# Designing a minibinder against a SnoaL-like domain protein

A phenylalanine sits on a helix of our target, a SnoaL-like domain protein from Comamonadaceae, forming an oily patch with two nearby valines. Our starting point is a helical minibinder of 72 residues.

Target: MSTPIATPPRIRTFADADFVSAYGDAWSDTDTLLQFYAPDGEYVDKASGVVIRGADAMKRFMRVYFGFSPNCTVTFTNVIKGENGFAAEWVWEGKYDGEKALRFHDRISPQDGSSFSVDGVTFATVNKEGKILKHIDYWDSALWIADWKKA

Starting binder: MTIPEVERNVERKLRELLAEAEEEVREAGYASPEAKRLIRRLRKALRIAEASPGDPKAILRALYALDDVPVD

Predicted starting complex, target first:
Amino acid sequence: MSTPIATPPRIRTFADADFVSAYGDAWSDTDTLLQFYAPDGEYVDKASGVVIRGADAMKRFMRVYFGFSPNCTVTFTNVIKGENGFAAEWVWEGKYDGEKALRFHDRISPQDGSSFSVDGVTFATVNKEGKILKHIDYWDSALWIADWKKA
Amino acid sequence: MTIPEVERNVERKLRELLAEAEEEVREAGYASPEAKRLIRRLRKALRIAEASPGDPKAILRALYALDDVPVD
């Protein structure tokens, strides 16, 4: 039995039954992630105060994000979908083996190859086209920072 | 590693990077636009980290500010 040749997945919208799962997977690729967002969409991280509007700012944010862990994953769990948005718990996990941030971030962030796993909650809304209008993360970054093992 | 230890380490590394950038300018005898921008970002990141000792939010805010990622 041969492995099927993968077809590039179409970008899901909120109307798709697998929207939340596909959106979580998109956090592994900046260009894919950007296609889930409305042009006026926002990403907000309450743990750091980051507020991202627009593709250029999101690319900069994701460069730092992958600088911590280039192969990290986000898995949404316990999803509650409403008419115009969703709330979900998630697990963000990966290894501290990033080296792709900016010229200097790889000298600041953890890079020892150890693993991390942290959880949190997303509250998100979508527009009429089923694109992310606002995504807010709530999590305890102190638990993640305390897990940094590099001296 | 405790939060205060992580913060001290981040501040130390930011100070080292700033000193390196300033030395490069000193050795070159001028500051390029890129060097000026880097020094400005490093000073901003240090201010953020130093203003809230022991606060993990400040650590993340400092790292994101170094890349001109908006923080509020």

That phenylalanine is the target's Phe61, and its neighbors are Val50 and Val64. The binder's third helix runs from the target's Trp139, Trp144 and Trp148 to this patch, ending in a short tail, while its first helix lies along target Arg107 and Ile108.

All structures and binding outcomes here are computed predictions, with no assay behind them. At each step, a script makes substitutions in the binder, working from the best design so far.

1. Tighter or looser binding after Glu24 to Trp and Pro70 to Trp? Far looser, the prediction says. Binder Glu24, in the first helix, only grazes target Arg103, while the tail's Pro70 rests on target Ala57. With both bulky rings added, the binder cannot be placed reliably, so there are no new contacts to explain the loss.

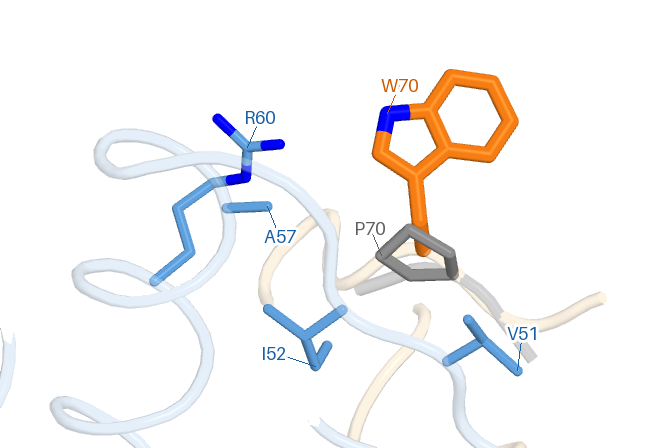
Pro70 to Trp near target Val51, Ile52, Ala57 and Arg60, with the old side chain gray, the new one orange and target residues blue. Throughout, dashed lines are the polar contacts of just the one model drawn; the text counts only contacts that most of the models share.

2. Do Leu60 to Val and Tyr64 to Glu impair binding? Yes, predicted binding is severely impaired. In the third helix, Leu60 meets target Ser48, Trp139, Trp144 and Ile145, and Tyr64 covers the target's Phe61 patch. The variant has no dependable pose. Shortening one hydrophobic side chain and making the other charged plausibly undermines both footholds.

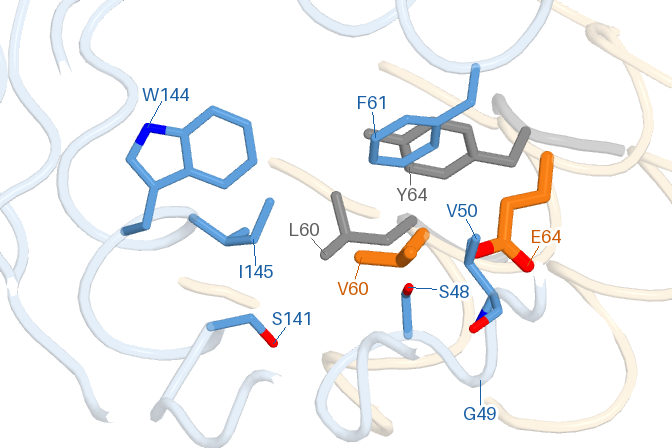
Leu60 to Val and Tyr64 to Glu, overlaid on the earlier pose, with target Ser48, Val50, Phe61 and Trp144.

3. Is the variant with Leu17 to Val and Leu66 to His a weaker or stronger partner? Weaker, by prediction. Binder Leu17 spans target Phe104, Arg107 and Ile108, but the shorter valine reaches only Arg107. Binder position 66 goes from skimming target Ile108 to leaning on Phe104. Either loss of hydrophobic bulk could be responsible.

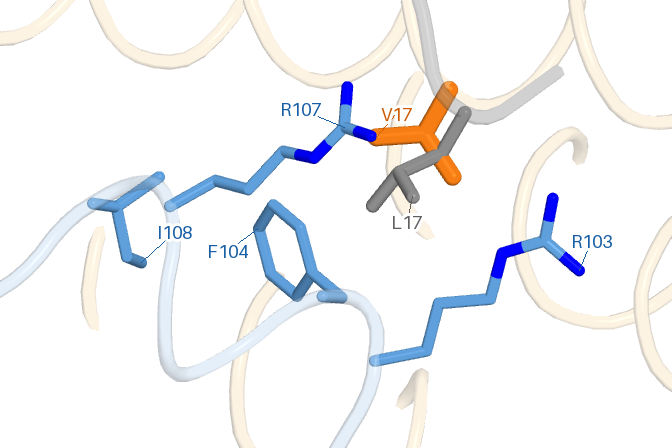
Leu17 to Val beside target Phe104, Arg107 and Ile108.

4. Which direction does affinity move with Met1 to Gln and Lys13 to Gly? Upward in the model, and both are kept. Binder Met1 lies against target Lys149, whereas glutamine meets Ala146 and Lys150 and hydrogen-bonds to the Trp148 backbone. Glycine gives up a hydrogen bond to the target's Arg107 backbone, but binder Asn9 gains one to that of Lys149. The new bonds may outweigh the loss, though neither substitution is tested alone.

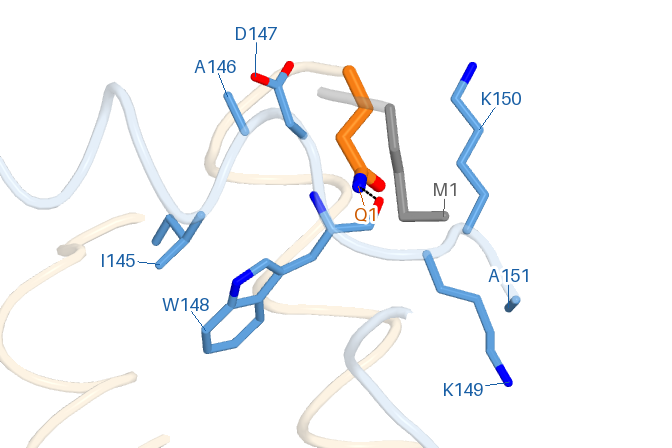
Met1 to Gln beside target Ala146, Trp148, Lys149 and Lys150.

5. Tighter or looser after Gln1 to Asp and Pro70 to Ala? Neither, really, as computed, so neither is kept. Aspartate loses the glutamine's hold on the target's C-terminal end. Alanine trades contact with target Ala57 for a backbone hydrogen bond to Val51. A loss at one end of the binder may offset a gain at the other.

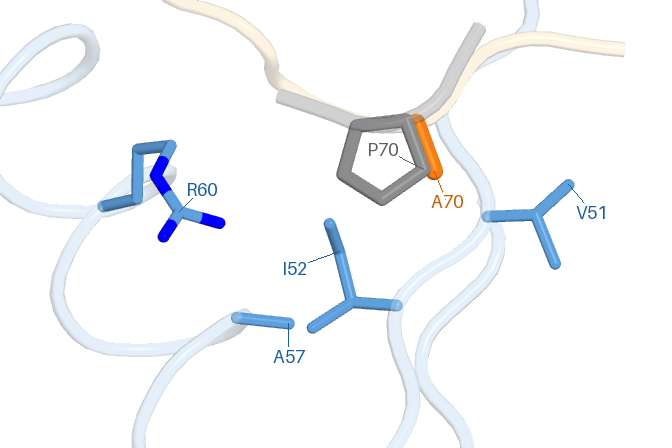
Pro70 to Ala near target Val51 and Ala57.

6. Does Glu11 to Arg impair binding? No, it improves predicted binding, and is carried forward. Neither side chain at this first-helix position touches the target consistently, so direct contacts do not explain the gain. The charge reversal may act indirectly: the binder's tail now meets target Gly49 and Val50 and forms a backbone hydrogen bond with Val51.

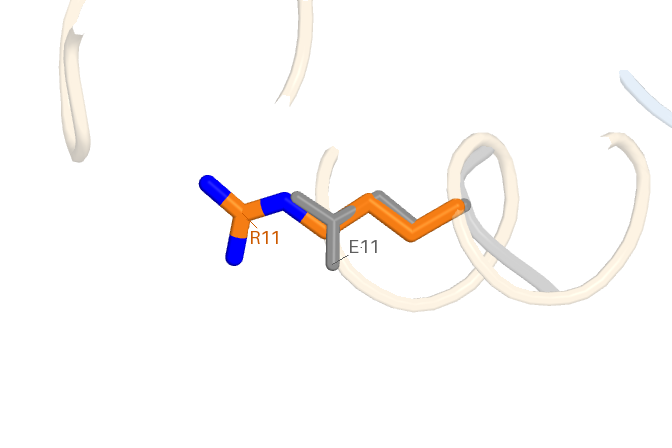
Glu11 to Arg, with no target residue near enough to draw.

7. Do Leu17 to Glu and Val71 to Leu make a weaker or stronger partner? Apparently neither, in the model, and both are set aside. Glutamate exchanges contacts with target Phe104 and Arg107 for a salt bridge to Arg103, perhaps a fair trade in this arginine-rich stretch. In the tail, leucine keeps the valine's contact with target Val50 but not Gly49.

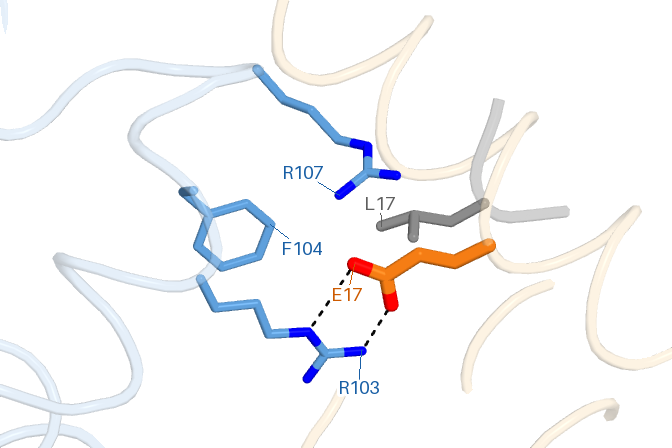
Leu17 to Glu beside target Arg103, Phe104 and Arg107.

8. Which way does affinity move with Glu16 to Tyr and Tyr64 to Leu? Sharply downward, by prediction. Binder Tyr16 still touches target Arg107 but cannot form the glutamate's salt bridge. Binder Leu64 stays on the target's Phe61 patch but no longer reaches Ser48. The missing charge, the missing ring at position 64, or both could account for the drop.

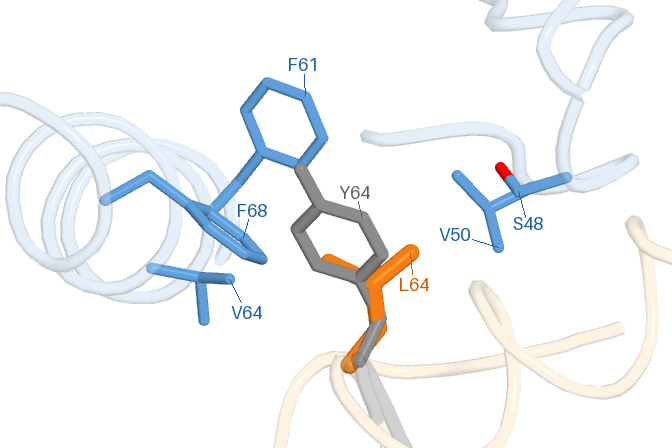
Tyr64 to Leu among target Ser48, Val50, Phe61 and Val64.

9. Tighter or looser binding after Glu7 to Ser? Neither, really: predicted binding is about the same. This first-helix position has no lasting contact with the target as either residue, and contacts elsewhere are both gained and lost. The best design so far is unchanged.

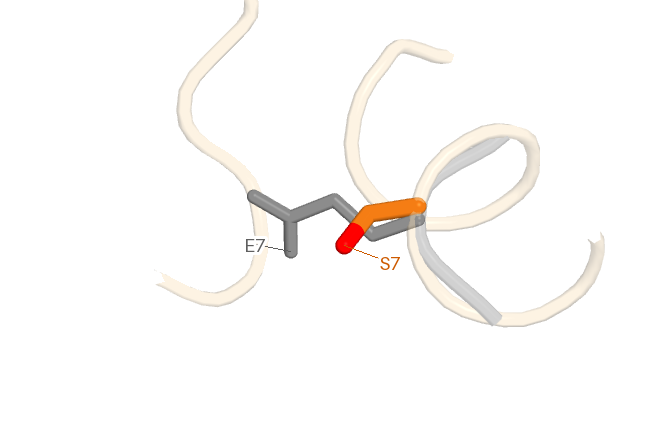
Glu7 to Ser, with no target residue within drawing range.

10. Do Glu7 to Ser and Tyr64 to Phe impair binding? No, modelled binding improves, and both are kept. Binder Ser7 remains out of contact and made little difference alone, which points to Phe64. It touches target Ser48, Val50, Phe61 and Val64 just as tyrosine does. Removing the hydroxyl probably spares the cost of burying a polar group on an oily surface.

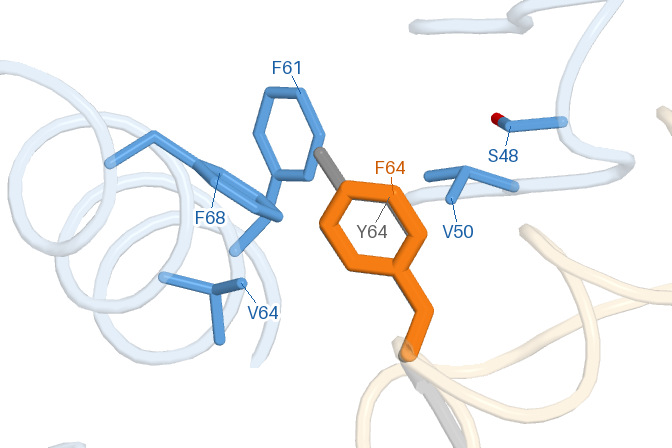
Tyr64 to Phe among target Ser48, Val50, Phe61 and Val64.

11. Is the variant with Leu60 to Val and Asp67 to Tyr a weaker or stronger partner? Much weaker, the model suggests. Valine keeps target Ser48 and Trp144 but loses Trp139, Ile145 and Trp148. Tyrosine adds target Leu102 and Phe104 to the aspartate's contact with Val64. Valine, shorter and less suited to helices than leucine, is a likely culprit, though tyrosine may contribute.

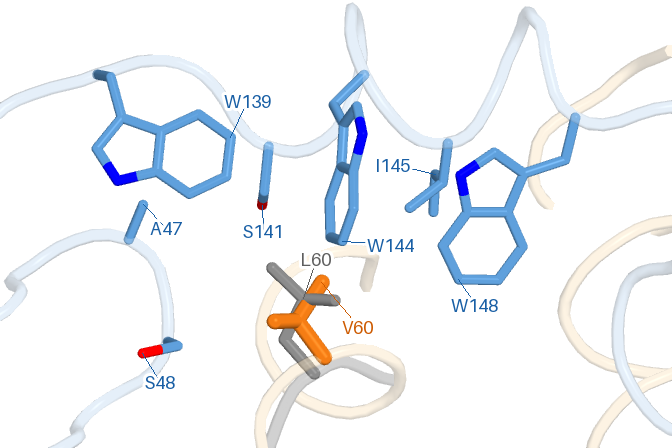
Leu60 to Val among target Trp139, Trp144, Ile145 and Trp148.

12. Which direction does affinity move with Leu66 to Thr? Steeply downward, as computed. Binder Leu66 sits against target His105, whereas threonine ends up at target Arg60, and binder Leu60 loses target Ile145 and Trp148. A small, polar, branched residue may unsettle the end of the third helix and change how the binder sits.

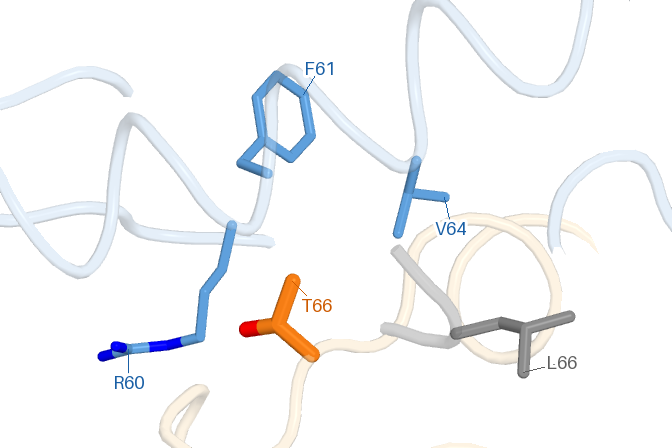
Leu66 to Thr, with the old binder overlaid on the new pose, near target Arg60, Phe61 and Val64.

13. Tighter or looser after Lys57 to Arg and Asp67 to Tyr? Looser, by prediction. Arginine retains the lysine's contact with target Ser48 but not Ala47. Tyrosine again adds target Leu102, yet binder Leu60 and Leu63 both lose target Trp148. Both variants carrying Tyr67 fare worse, suggesting that its bulk may hinder the helix, although it is never isolated.

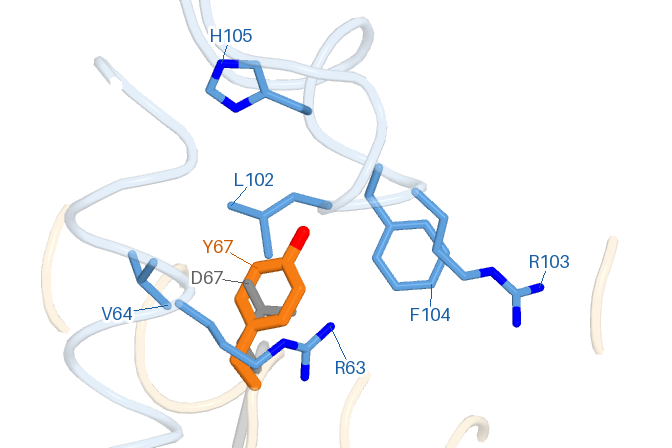
Asp67 to Tyr near target Val64, Leu102 and Phe104.

14. Do Phe64 to Ala and Pro70 to Glu impair binding? Yes, predicted binding suffers greatly, and no trustworthy pose emerges. Alanine is presumably too small to cover the target's Phe61 patch. Glutamate also puts a flexible, charged residue where proline lies by target Val51 and Ala57. Their effects cannot be separated.

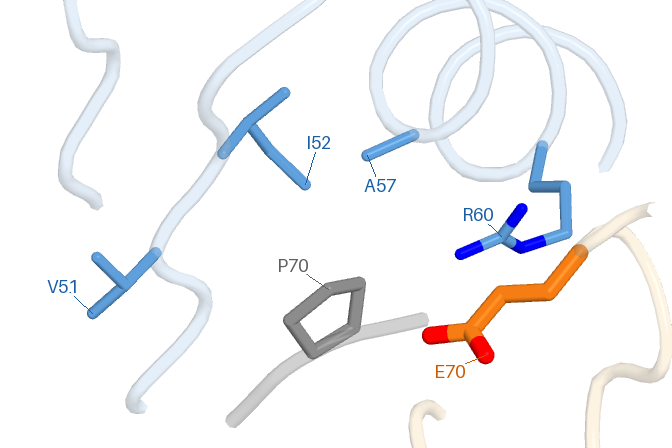
Pro70 to Glu, overlaid on the earlier pose, near target Val51, Ala57 and Arg60.

15. Do Arg61 to His and Leu66 to His make a weaker or stronger partner? Far weaker, it appears from the model, and the binder sits differently. Binder Arg61 shares a backbone hydrogen bond with target Ser48, which histidine merely brushes. Binder position 66 moves from target His105 to Val51. As in step 12, losing Leu66 may be what displaces the helix.

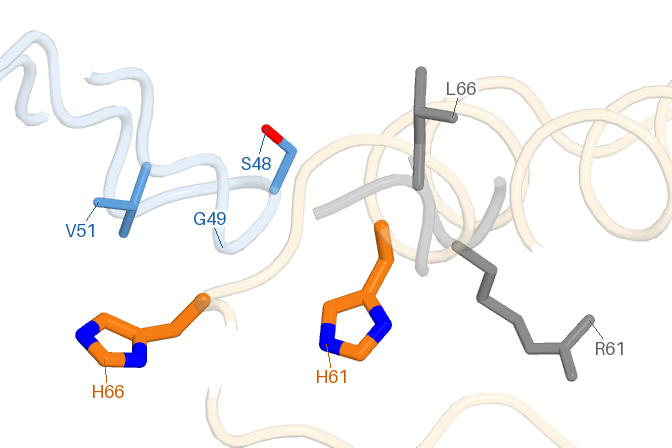
Arg61 to His and Leu66 to His, with the old binder overlaid on the new pose, near target Ser48, Gly49 and Val51.

16. Which way does affinity move with Pro70 to Phe? Predicted affinity falls a long way. The ring leaves the proline's place by target Val51 and Ala57 for Phe104, and binder Asp68 loses its hydrogen bond to target Arg60. The original spot seems too tight for a large aromatic, which would also fit step 1.

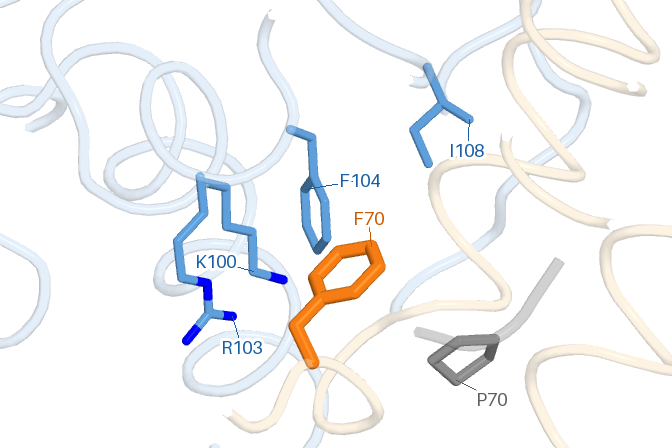
Pro70 to Phe, with the old binder overlaid on the new pose, near target Arg103, Phe104 and Ile108.

17. Tighter or looser after Ile3 to Pro and Arg61 to Lys? Neither, really, in the prediction, so the pair is not kept. Proline only skims target Ala142 and Ile145, which isoleucine rests against, suggesting that this contact is dispensable. Lysine preserves the hydrogen bond to target Ser48, which runs between backbones and need not depend on arginine.

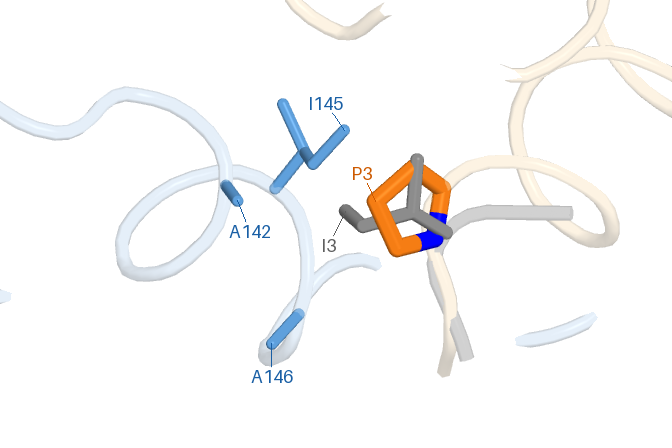
Ile3 to Pro beside target Ala142, Ile145 and Ala146.

18. Do Phe64 to Met and Val69 to Ala impair binding? Yes, computed binding is heavily impaired. Methionine holds target Val50 and Phe61 but loses Ser48 and Val64. Alanine gives up the valine's contacts with target Val50 and Phe61 and scarcely reaches Arg60. Both thin the cover over the same oily patch, which probably explains the decline.

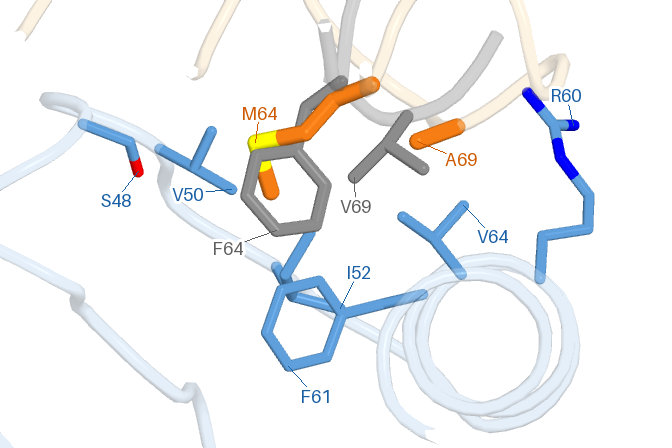
Phe64 to Met and Val69 to Ala among target Val50, Arg60, Phe61 and Val64.

The best design overall comes from step 10 and is predicted to bind far better than the start. It carries Met1 to Gln, Glu7 to Ser, Glu11 to Arg, Lys13 to Gly and Tyr64 to Phe.

Final binder: QTIPEVSRNVRRGLRELLAEAEEEVREAGYASPEAKRLIRRLRKALRIAEASPGDPKAILRALFALDDVPVD

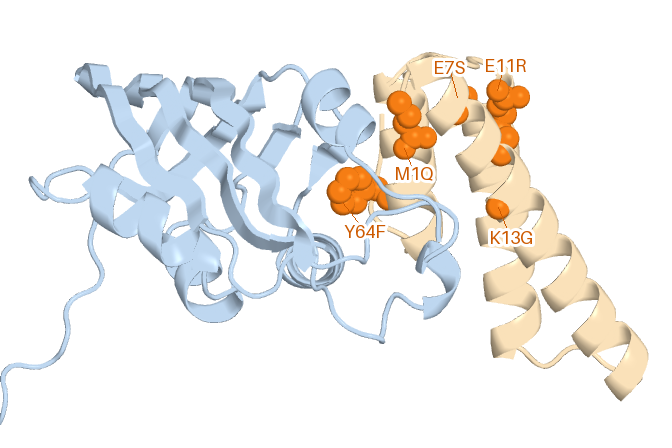
The final complex, with the target pale blue, the binder pale orange and side chains that differ from the start as orange spheres.

For this target, the predictions favor a hydrophobic face on the binder's third helix: phenylalanine at 64 over the target's Phe61 patch, leucine at 60 among the target's tryptophans, and leucine at 66 beside target His105. In the tail, they favor valine at 69 and a compact residue at 70, proline or perhaps alanine, that lets the backbone pair with target Val51.

The binder's N-terminal region is more forgiving. Arginine at 11 helps, as does glutamine at 1 together with glycine at 13, and the best design retains glutamates at 16 and 20 opposite target Arg107. The predictions argue against threonine at binder position 66 and a large ring at 70. From paired substitutions only, they also discourage shortening 60 or 69, removing the ring at 64, or placing histidine at 66 or tyrosine at 67.